Scientist: The target is a putative dihydroneopterin aldolase from Ferrimicrobium. What site does the minibinder occupy?

Target: MSDVIEIARIELMTHVGLTEAERSTPQPIVIGIRLILDIERGQRDYLGATFDYAVIDRVIPTALMPAPRLLETLAERIIDGIVRDADCTRVDTIEVSVTKCKPPLELICDGVTVTLATQLRDDSAAAQS

Starting binder: SSSPLIFFLWFRAEDREEAVEKAREEVERVLRREIARSRDEEERRRYERFLDRALDGFDYWIRRVKRDPGDGQYLVVFRVR

This is the structural model for those sequences.
């Protein structure tokens, strides 16, 4: 059984894009973060039993500088920032999605989303042993 | 939606006051662009409400970021509720 913390639909206007022209003006981006973790249940109401998602307020601004060219780069920076700046001891997997809401495509679509996931804890020891 | 719209913007400016003014101008320009390119009436009205709130100067903060020697680049986080 895996517990989840989700920071859903972080809506931003910011600089991202492959070309300098696209990157030079802010555009609508949506970020989603899912943490698959082991929340300590039956504990008193205590922060140490869970993940302190307030760290996201520091991680997101850092990940946006310098302005990323690729959505993949932004997602990767967010994952790396969470790992660097937060206590991830209970976290099995970090999943980050980044959506470009108005992609520069001739085709009509609701956006382009990149989702990256990183496994932090290796359950293979349980499966191997 | 009651969720805020957050802008992360970078400007070269001589001081904090200039950076904030450039950010206000850019936020207005971007919101007017999004209004003009909205896909439906719901999206358009949403951005129009954000524009109205942004002109009222809701909530913002600024952090100076220096990228080049002898030059200041300001990060302006402009929060529209």
């Amino acid at each position: 059984m895996s517990d989840v913390i989700e920071i859903a639909r972080i809506e931003l206007m910011t600089h991202v894009g492959l070309t300098e022209a696209e990157r030079s003006t802010p555009q609508p981006i949506v970020i989603g973060i899912r943490l698959i973790l082991d929340i300590e249940r039956g504990q008193r109401d205590y922060l140490g039993a869970t993940f302190d998602y307030a760290v996201i307020d520091r991680v997101i601004p850092t990940a946006l500088m310098p302005a990323p060219r690729l959505l993949e780069t932004l997602a990767e920076r967010i994952i790396d920032g969470i790992v660097r700046d937060a206590d991830c001891t209970r976290v099995d997997t970090i999943e980050v999605s980044v959506t470009k809401c108005k992609p520069p495509l001739e085709l009509i679509c609701d956006g382009v989303t990149v989702t990256l996931a990183t496994q932090l804890r290796d359950d293979s020891a349980a499966a191997q042993s | 939606s009651s969720s805020p719209l957050i802008f992360f913007l970078w400007f070269r400016a001589e001081d904090r006051e200039e950076a904030v003014e450039k950010a206000r101008e850019e936020v207005e320009r971007v919101l007017r662009r999004e209004i003009a390119r909205s896909r439906d009436e719901e999206e358009r009205r949403r951005y129009e409400r954000f524009l109205d709130r942004a002109l009222d100067g809701f909530d913002y903060w600024i952090r100076r970021v220096k990228r080049d020697p002898g030059d200041g680049q300001y990060l302006v986080v402009f929060r529209v509720r």

Colleague: The binder's first strand pairs with a target strand around Met13, while its helices reach the target's Pro26 and Lys102 loops. All structures and outcomes here are computed, with nothing measured in an assay. Each variant mutates the binder and is compared with the incumbent, the best design so far.

Scientist: Would Leu5 to Ala with Val30 to Ala be predicted to bind less well than the starting design?

Colleague: Yes, less well. Leu5 rests against target Glu11 and Met13, which alanine cannot hold. Ala30 still meets target Pro26, but binder Arg33 loses its hydrogen bonds. Uncovering Met13 may be the cost.

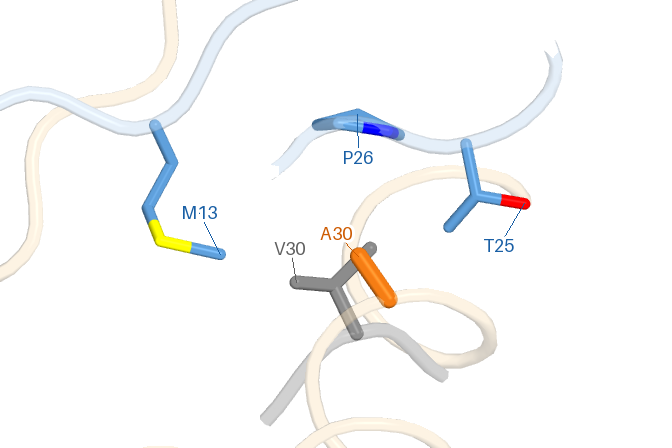
Val30 to Ala near target Met13, Thr25 and Pro26, with the old side chain gray, the new orange and target residues blue. In every panel, a dashed line is a polar contact in that particular model; the text goes by what most predictions agree on, which may be fewer bonds.

Scientist: Do Ile6 to Val and Glu43 to Ala increase predicted binding, decrease it or leave it unchanged?

Colleague: They decrease it. Val6 keeps isoleucine's packing on target Leu12 and backbone pairing with Met13. Ala43 forfeits the salt bridge to target Lys102, the likelier cause.

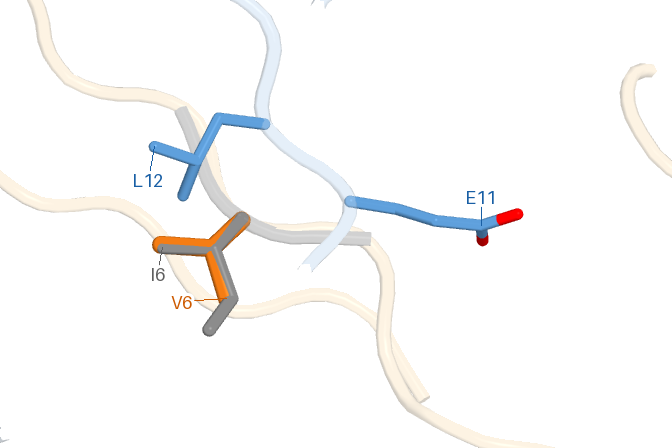
Ile6 to Val near target Glu11 and Leu12.

Scientist: Are Arg33 to Tyr and Glu34 to Ile enhancing, neutral or detrimental for modelled affinity?

Colleague: Severely detrimental, with no reliable placement of the binder. Arg33 had hydrogen-bonded to target Thr25 and Pro26, while Glu34 lay against target Met13 and Pro28 and paired with Lys102. Isoleucine cannot supply that charge.

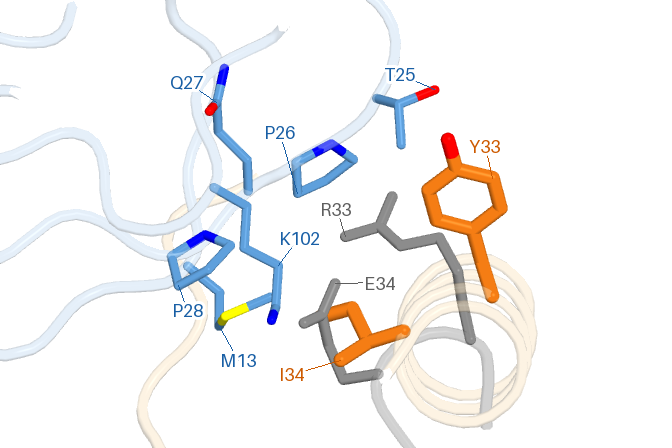
Glu34 to Ile and Arg33 to Tyr near target Thr25, Pro26, Pro28 and Lys102.

Scientist: Any predicted binding penalty from Glu26 to Asp with Glu34 to Lys?

Colleague: Yes, a large one, and the docking becomes uncertain. Position 26, which touched target Pro26, gets shorter. Lys34 would bring a positive charge toward target Lys102, plausibly turning attraction into repulsion.

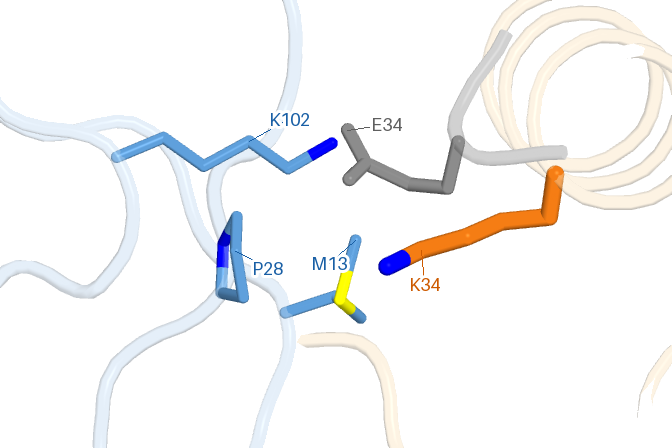
Glu34 to Lys near target Met13, Pro28 and Lys102.

Scientist: Are Leu5 to Arg and Ile6 to Arg expected to enhance or reduce affinity?

Colleague: The expectation is a sharp reduction. Backbone pairing survives, but Arg5 only grazes target Glu11, and the packing on target Met13 and Leu12 disappears. Charged side chains probably suit this greasy stretch poorly.

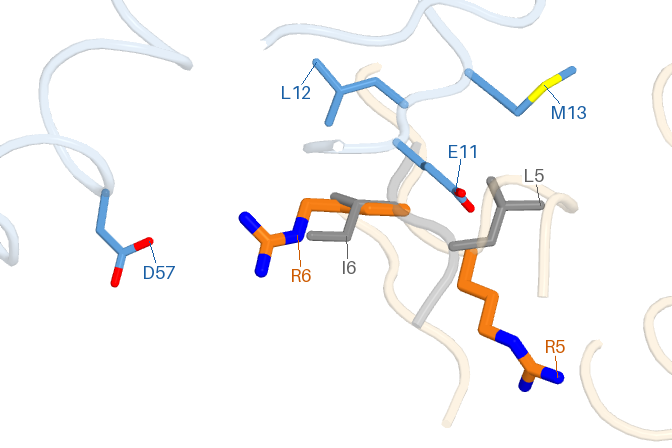
Ile6 to Arg and Leu5 to Arg near target Glu11, Leu12 and Met13.

Scientist: Would Phe8 to Thr with Glu43 to Tyr help or hurt the modelled interaction?

Colleague: Hurt, badly, leaving no trustworthy arrangement. Phe8 had nestled against target Leu12, Pro61 and Leu64, where threonine would introduce a polar hydroxyl. Tyr43 also lacks the charge that paired with target Lys102. Either could matter.

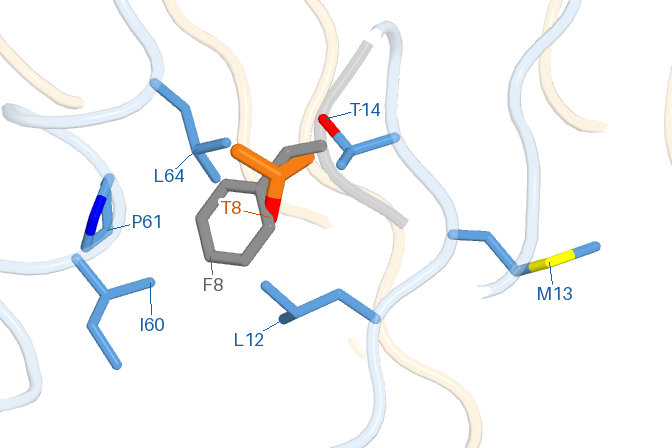
Phe8 to Thr near target Leu12, Pro61 and Leu64.

Scientist: Would Arg37 to His with Arg67 to Met be predicted to bind less well than the incumbent?

Colleague: Yes, less well. Despite their like charges, Arg37 lies along target Lys102 and hydrogen-bonds to it through backbone. Histidine scarcely reaches it, which may explain the loss. Binder position 67 has no lasting contact either way.

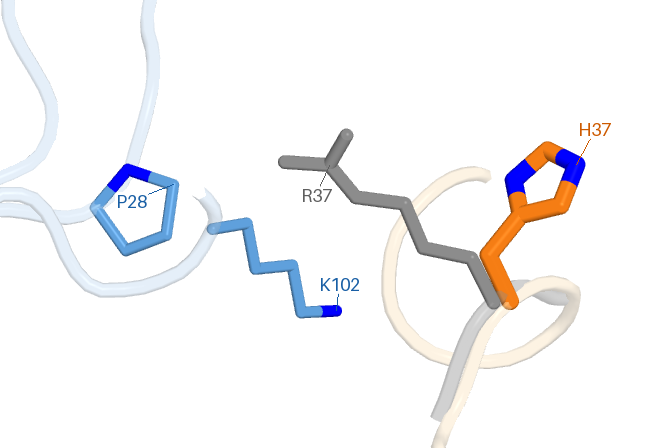
Arg37 to His near target Pro28 and Lys102.

Scientist: Is predicted binding increased, decreased or unchanged by Glu34 to Gln with Arg46 to Tyr?

Colleague: Greatly decreased. Gln34 preserves the packing, but the salt bridges from position 34 to target Lys102 and from 46 to target Glu11 become neutral hydrogen bonds. Binder Arg29 and Arg33 also release target Thr25. Charge pairing seems important here.

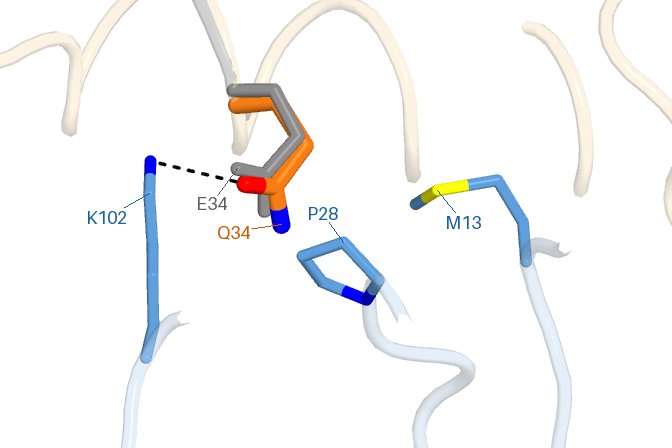
Glu34 to Gln near target Met13, Pro28 and Lys102.

Scientist: How would you class Glu43 to Lys with Val65 to Ile for modelled affinity?

Colleague: Detrimental. Lys43 abandons the salt bridge to target Lys102, and binder Ile65, though larger than valine, loses touch with target Met65. Their effects cannot be separated.

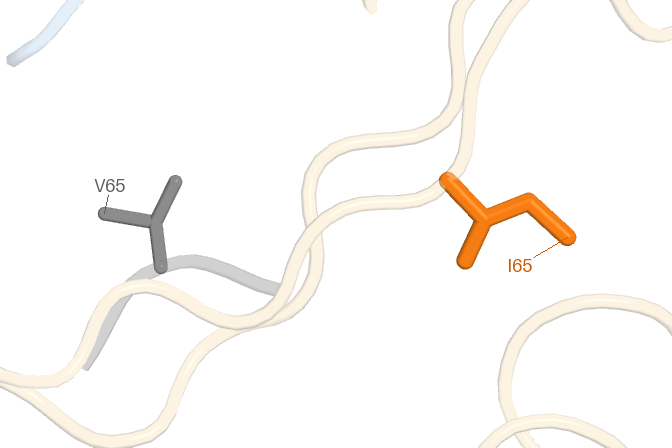
Val65 to Ile, with the old binder overlaid on the new pose and no target residue near enough to draw.

Scientist: Do Glu34 to Asp and Arg37 to Ala carry a predicted binding penalty?

Colleague: A heavy one, with no dependable binding geometry. Both original residues engaged target Lys102. Aspartate keeps the charge but may fall short, while alanine removes the long chain that lay alongside the lysine.

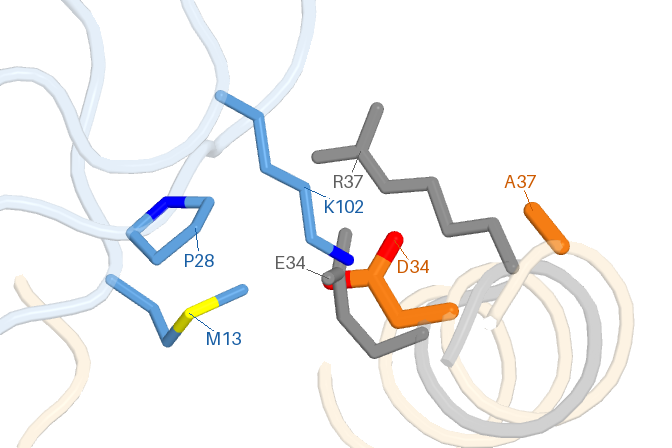
Glu34 to Asp and Arg37 to Ala near target Met13, Pro28 and Lys102.

Scientist: Should Glu26 to Ile with Leu55 to Glu raise or lower expected affinity?

Colleague: It should raise it, and this becomes the incumbent. Ile26 meets target Pro26 as glutamate did, but a nonpolar side chain may suit that ring better. Binder position 55 stays off the interface. Hydrogen bonds to target Thr25 are lost, so the contacts don't fully explain the gain.

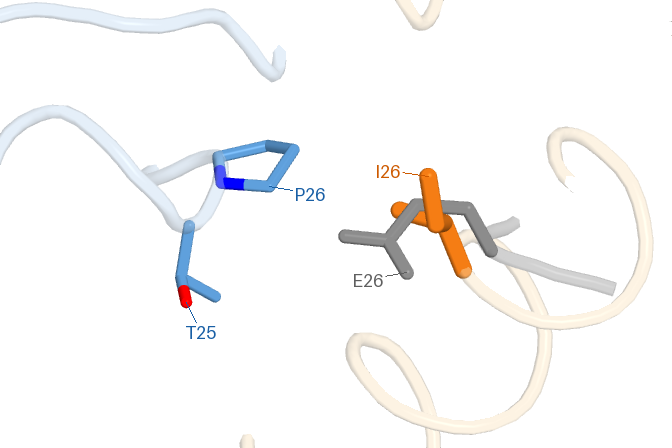
Glu26 to Ile near target Thr25 and Pro26.

Scientist: Do Ile6 to Val and Phe8 to Val help or hurt in the predictions?

Colleague: They help, and both carry forward. Val6 retains isoleucine's contacts. Val8 keeps the backbone hydrogen bonds and the packing on target Pro61 and Leu64, and reaches Leu12, which the incumbent's Phe8 missed. Valine favors strands and may fit more neatly.

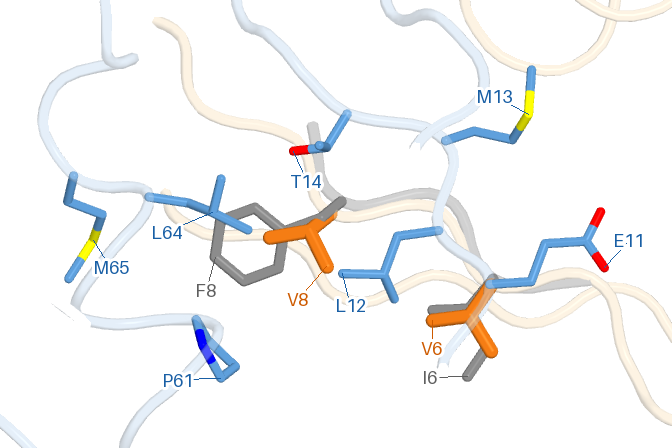
Phe8 to Val and Ile6 to Val near target Leu12, Met13, Pro61 and Leu64.

Scientist: Would Val8 to Tyr with Leu9 to Pro be predicted to bind less well?

Colleague: Yes, far less well. Tyr8 keeps valine's contacts, but Pro9 only brushes target Pro26, which leucine sat against. Proline also lacks a backbone NH and may distort the pairing strand.

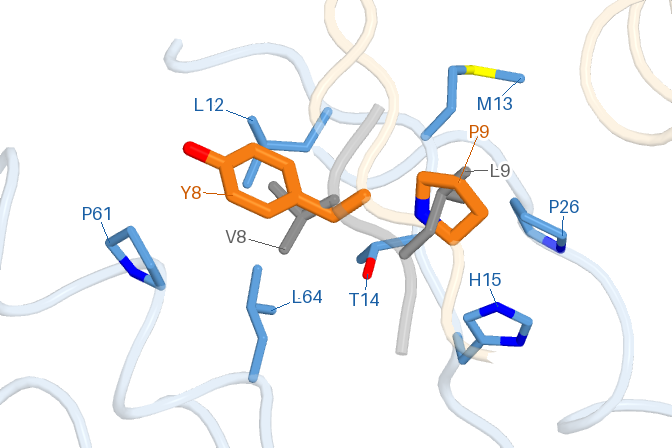
Val8 to Tyr and Leu9 to Pro near target Leu12, His15, Pro26 and Pro61.

Scientist: With Arg33 to Met and Arg39 to Lys, does predicted binding rise, fall or hold?

Colleague: It roughly holds, so the incumbent stays. Met33 trades a hydrogen bond to target Pro26 for packing on Thr25. Lys39 loses arginine's bond to the target Cys109 backbone, while binder Trp10 gains one to target His15. These shifts may offset each other.

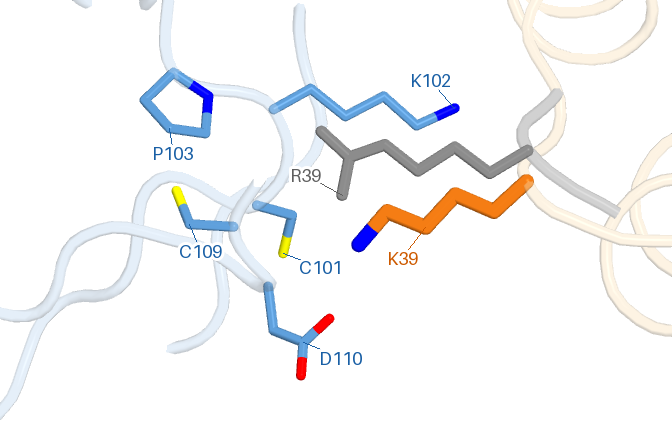
Arg39 to Lys near target Cys101, Lys102, Cys109 and Asp110.

Scientist: For modelled affinity, are Phe7 to Tyr and Arg39 to Trp enhancing, neutral or detrimental?

Colleague: Strongly detrimental. Tyr7 still covers target Met13, but Trp39 leaves target Cys109, and binder Arg37 and Glu43 lose their polar bonds to target Lys102. The bulky ring may unsettle that whole cluster.

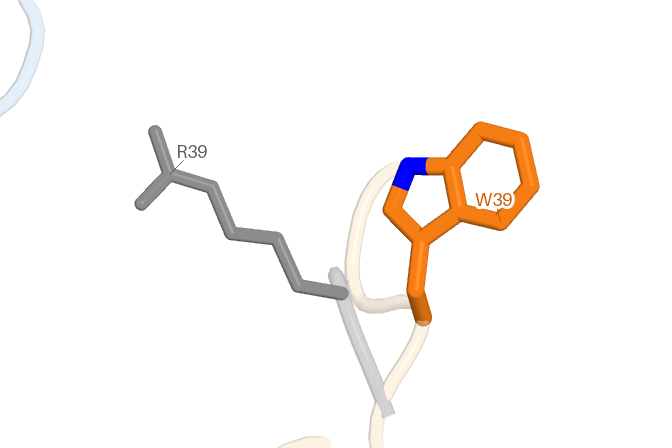
Arg39 to Trp, with the old binder superimposed on the new pose and no target residue within drawing range.

Scientist: Any predicted penalty from Val6 to Met with Arg46 to Asn?

Colleague: Yes, a penalty. Met6 maintains the contacts with target Leu12 and Met13. Short, neutral Asn46 gives up the salt bridge to target Glu11, which probably accounts for it.

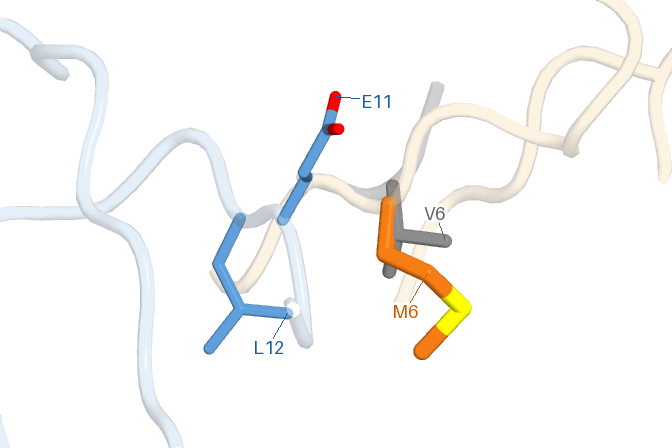
Val6 to Met near target Glu11 and Leu12.

Scientist: Are Phe7 to Ile and Arg67 to Met expected to strengthen or weaken binding?

Colleague: They are expected to weaken it greatly. Ile7 keeps target Met13 and adds Pro26, but binder Val8 slips off target Leu12 and Pro61. Met67 loses a glancing contact with target Met65 and Pro66. Removing the ring may shift the strand.

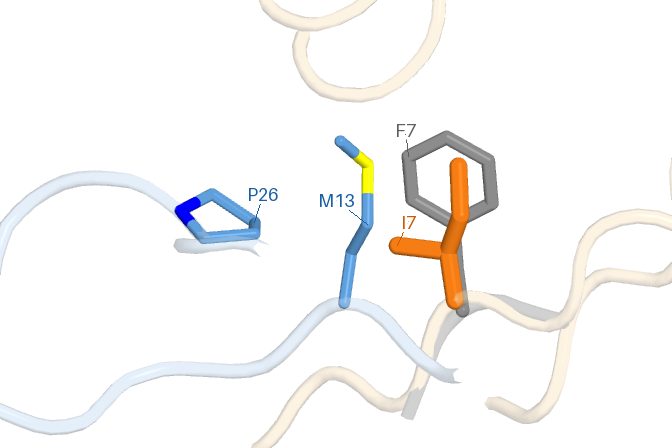
Phe7 to Ile near target Met13 and Pro26.

Scientist: Would Ile26 to Val with Arg37 to Asp help or hurt predicted binding?

Colleague: Hurt. Val26 still meets target Pro26. Asp37 hardly reaches target Lys102 despite its opposite charge, and binder Arg39 releases target Cys109. Reach seems to matter more than charge at position 37.

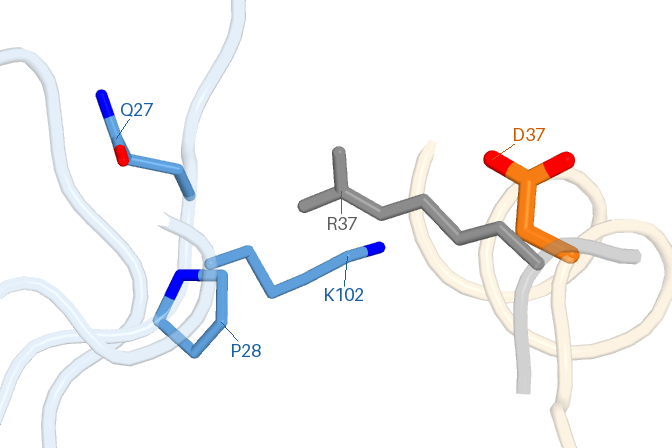
Arg37 to Asp near target Gln27, Pro28 and Lys102.

Scientist: Would Ile26 to Leu with Val30 to Gly be predicted to bind less well than the incumbent?

Colleague: No, better, so it takes over. Leu26 adds target His15 to its Pro26 contact, while Gly30 only skims the proline that valine pressed against. Binder Phe7 gains target Pro26, Leu9 gains His15, and Arg29 bonds to the target Ser24 backbone. Glycine may let the loop settle closer, though neither mutation is tested alone.

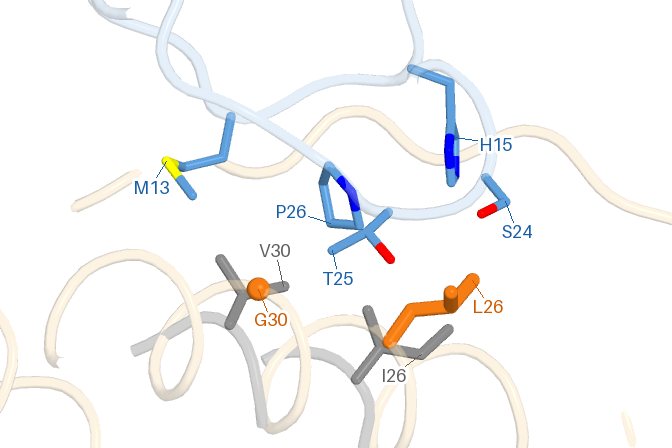
Ile26 to Leu and Val30 to Gly near target His15, Ser24, Thr25 and Pro26.

Scientist: Which design is best overall?

Colleague: That last one, predicted to bind far better than the start, with a confidently modelled interface. It carries Ile6 to Val, Phe8 to Val, Glu26 to Leu, Val30 to Gly and Leu55 to Glu.

Final binder: SSSPLVFVLWFRAEDREEAVEKARELVERGLRREIARSRDEEERRRYERFLDRAEDGFDYWIRRVKRDPGDGQYLVVFRVR

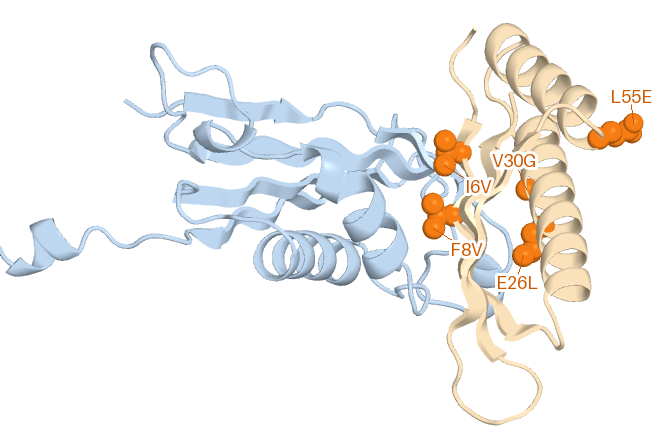
The final complex, with the target pale blue, the binder pale orange and side chains differing from the start as orange spheres.

Scientist: What does this target want from a binder?

Colleague: The predictions favor a nonpolar strand at binder positions 5 to 10, paired with the backbone of target Met13 and Thr14. Leu5 and Phe7 cover target Met13, valines at 6 and 8 meet Leu12, and Val8 also reaches Pro61 and Leu64. Leu9 and Leu26 sit against target His15 and Pro26, with glycine nearby at 30, and Trp10 meets target Met65.

Around that core, they favor binder Glu34 and Glu43 paired with target Lys102, Arg37 alongside it, and Arg46 paired with target Glu11. Binder position 39 appears to suit arginine or lysine, and 33 arginine or methionine.

They disfavor charge or proline in the strand, tryptophan at 39, shorter side chains at 37, and neutralizing or reversing the salt bridges. Since every variant combines mutations, these preferences at individual positions remain inferences.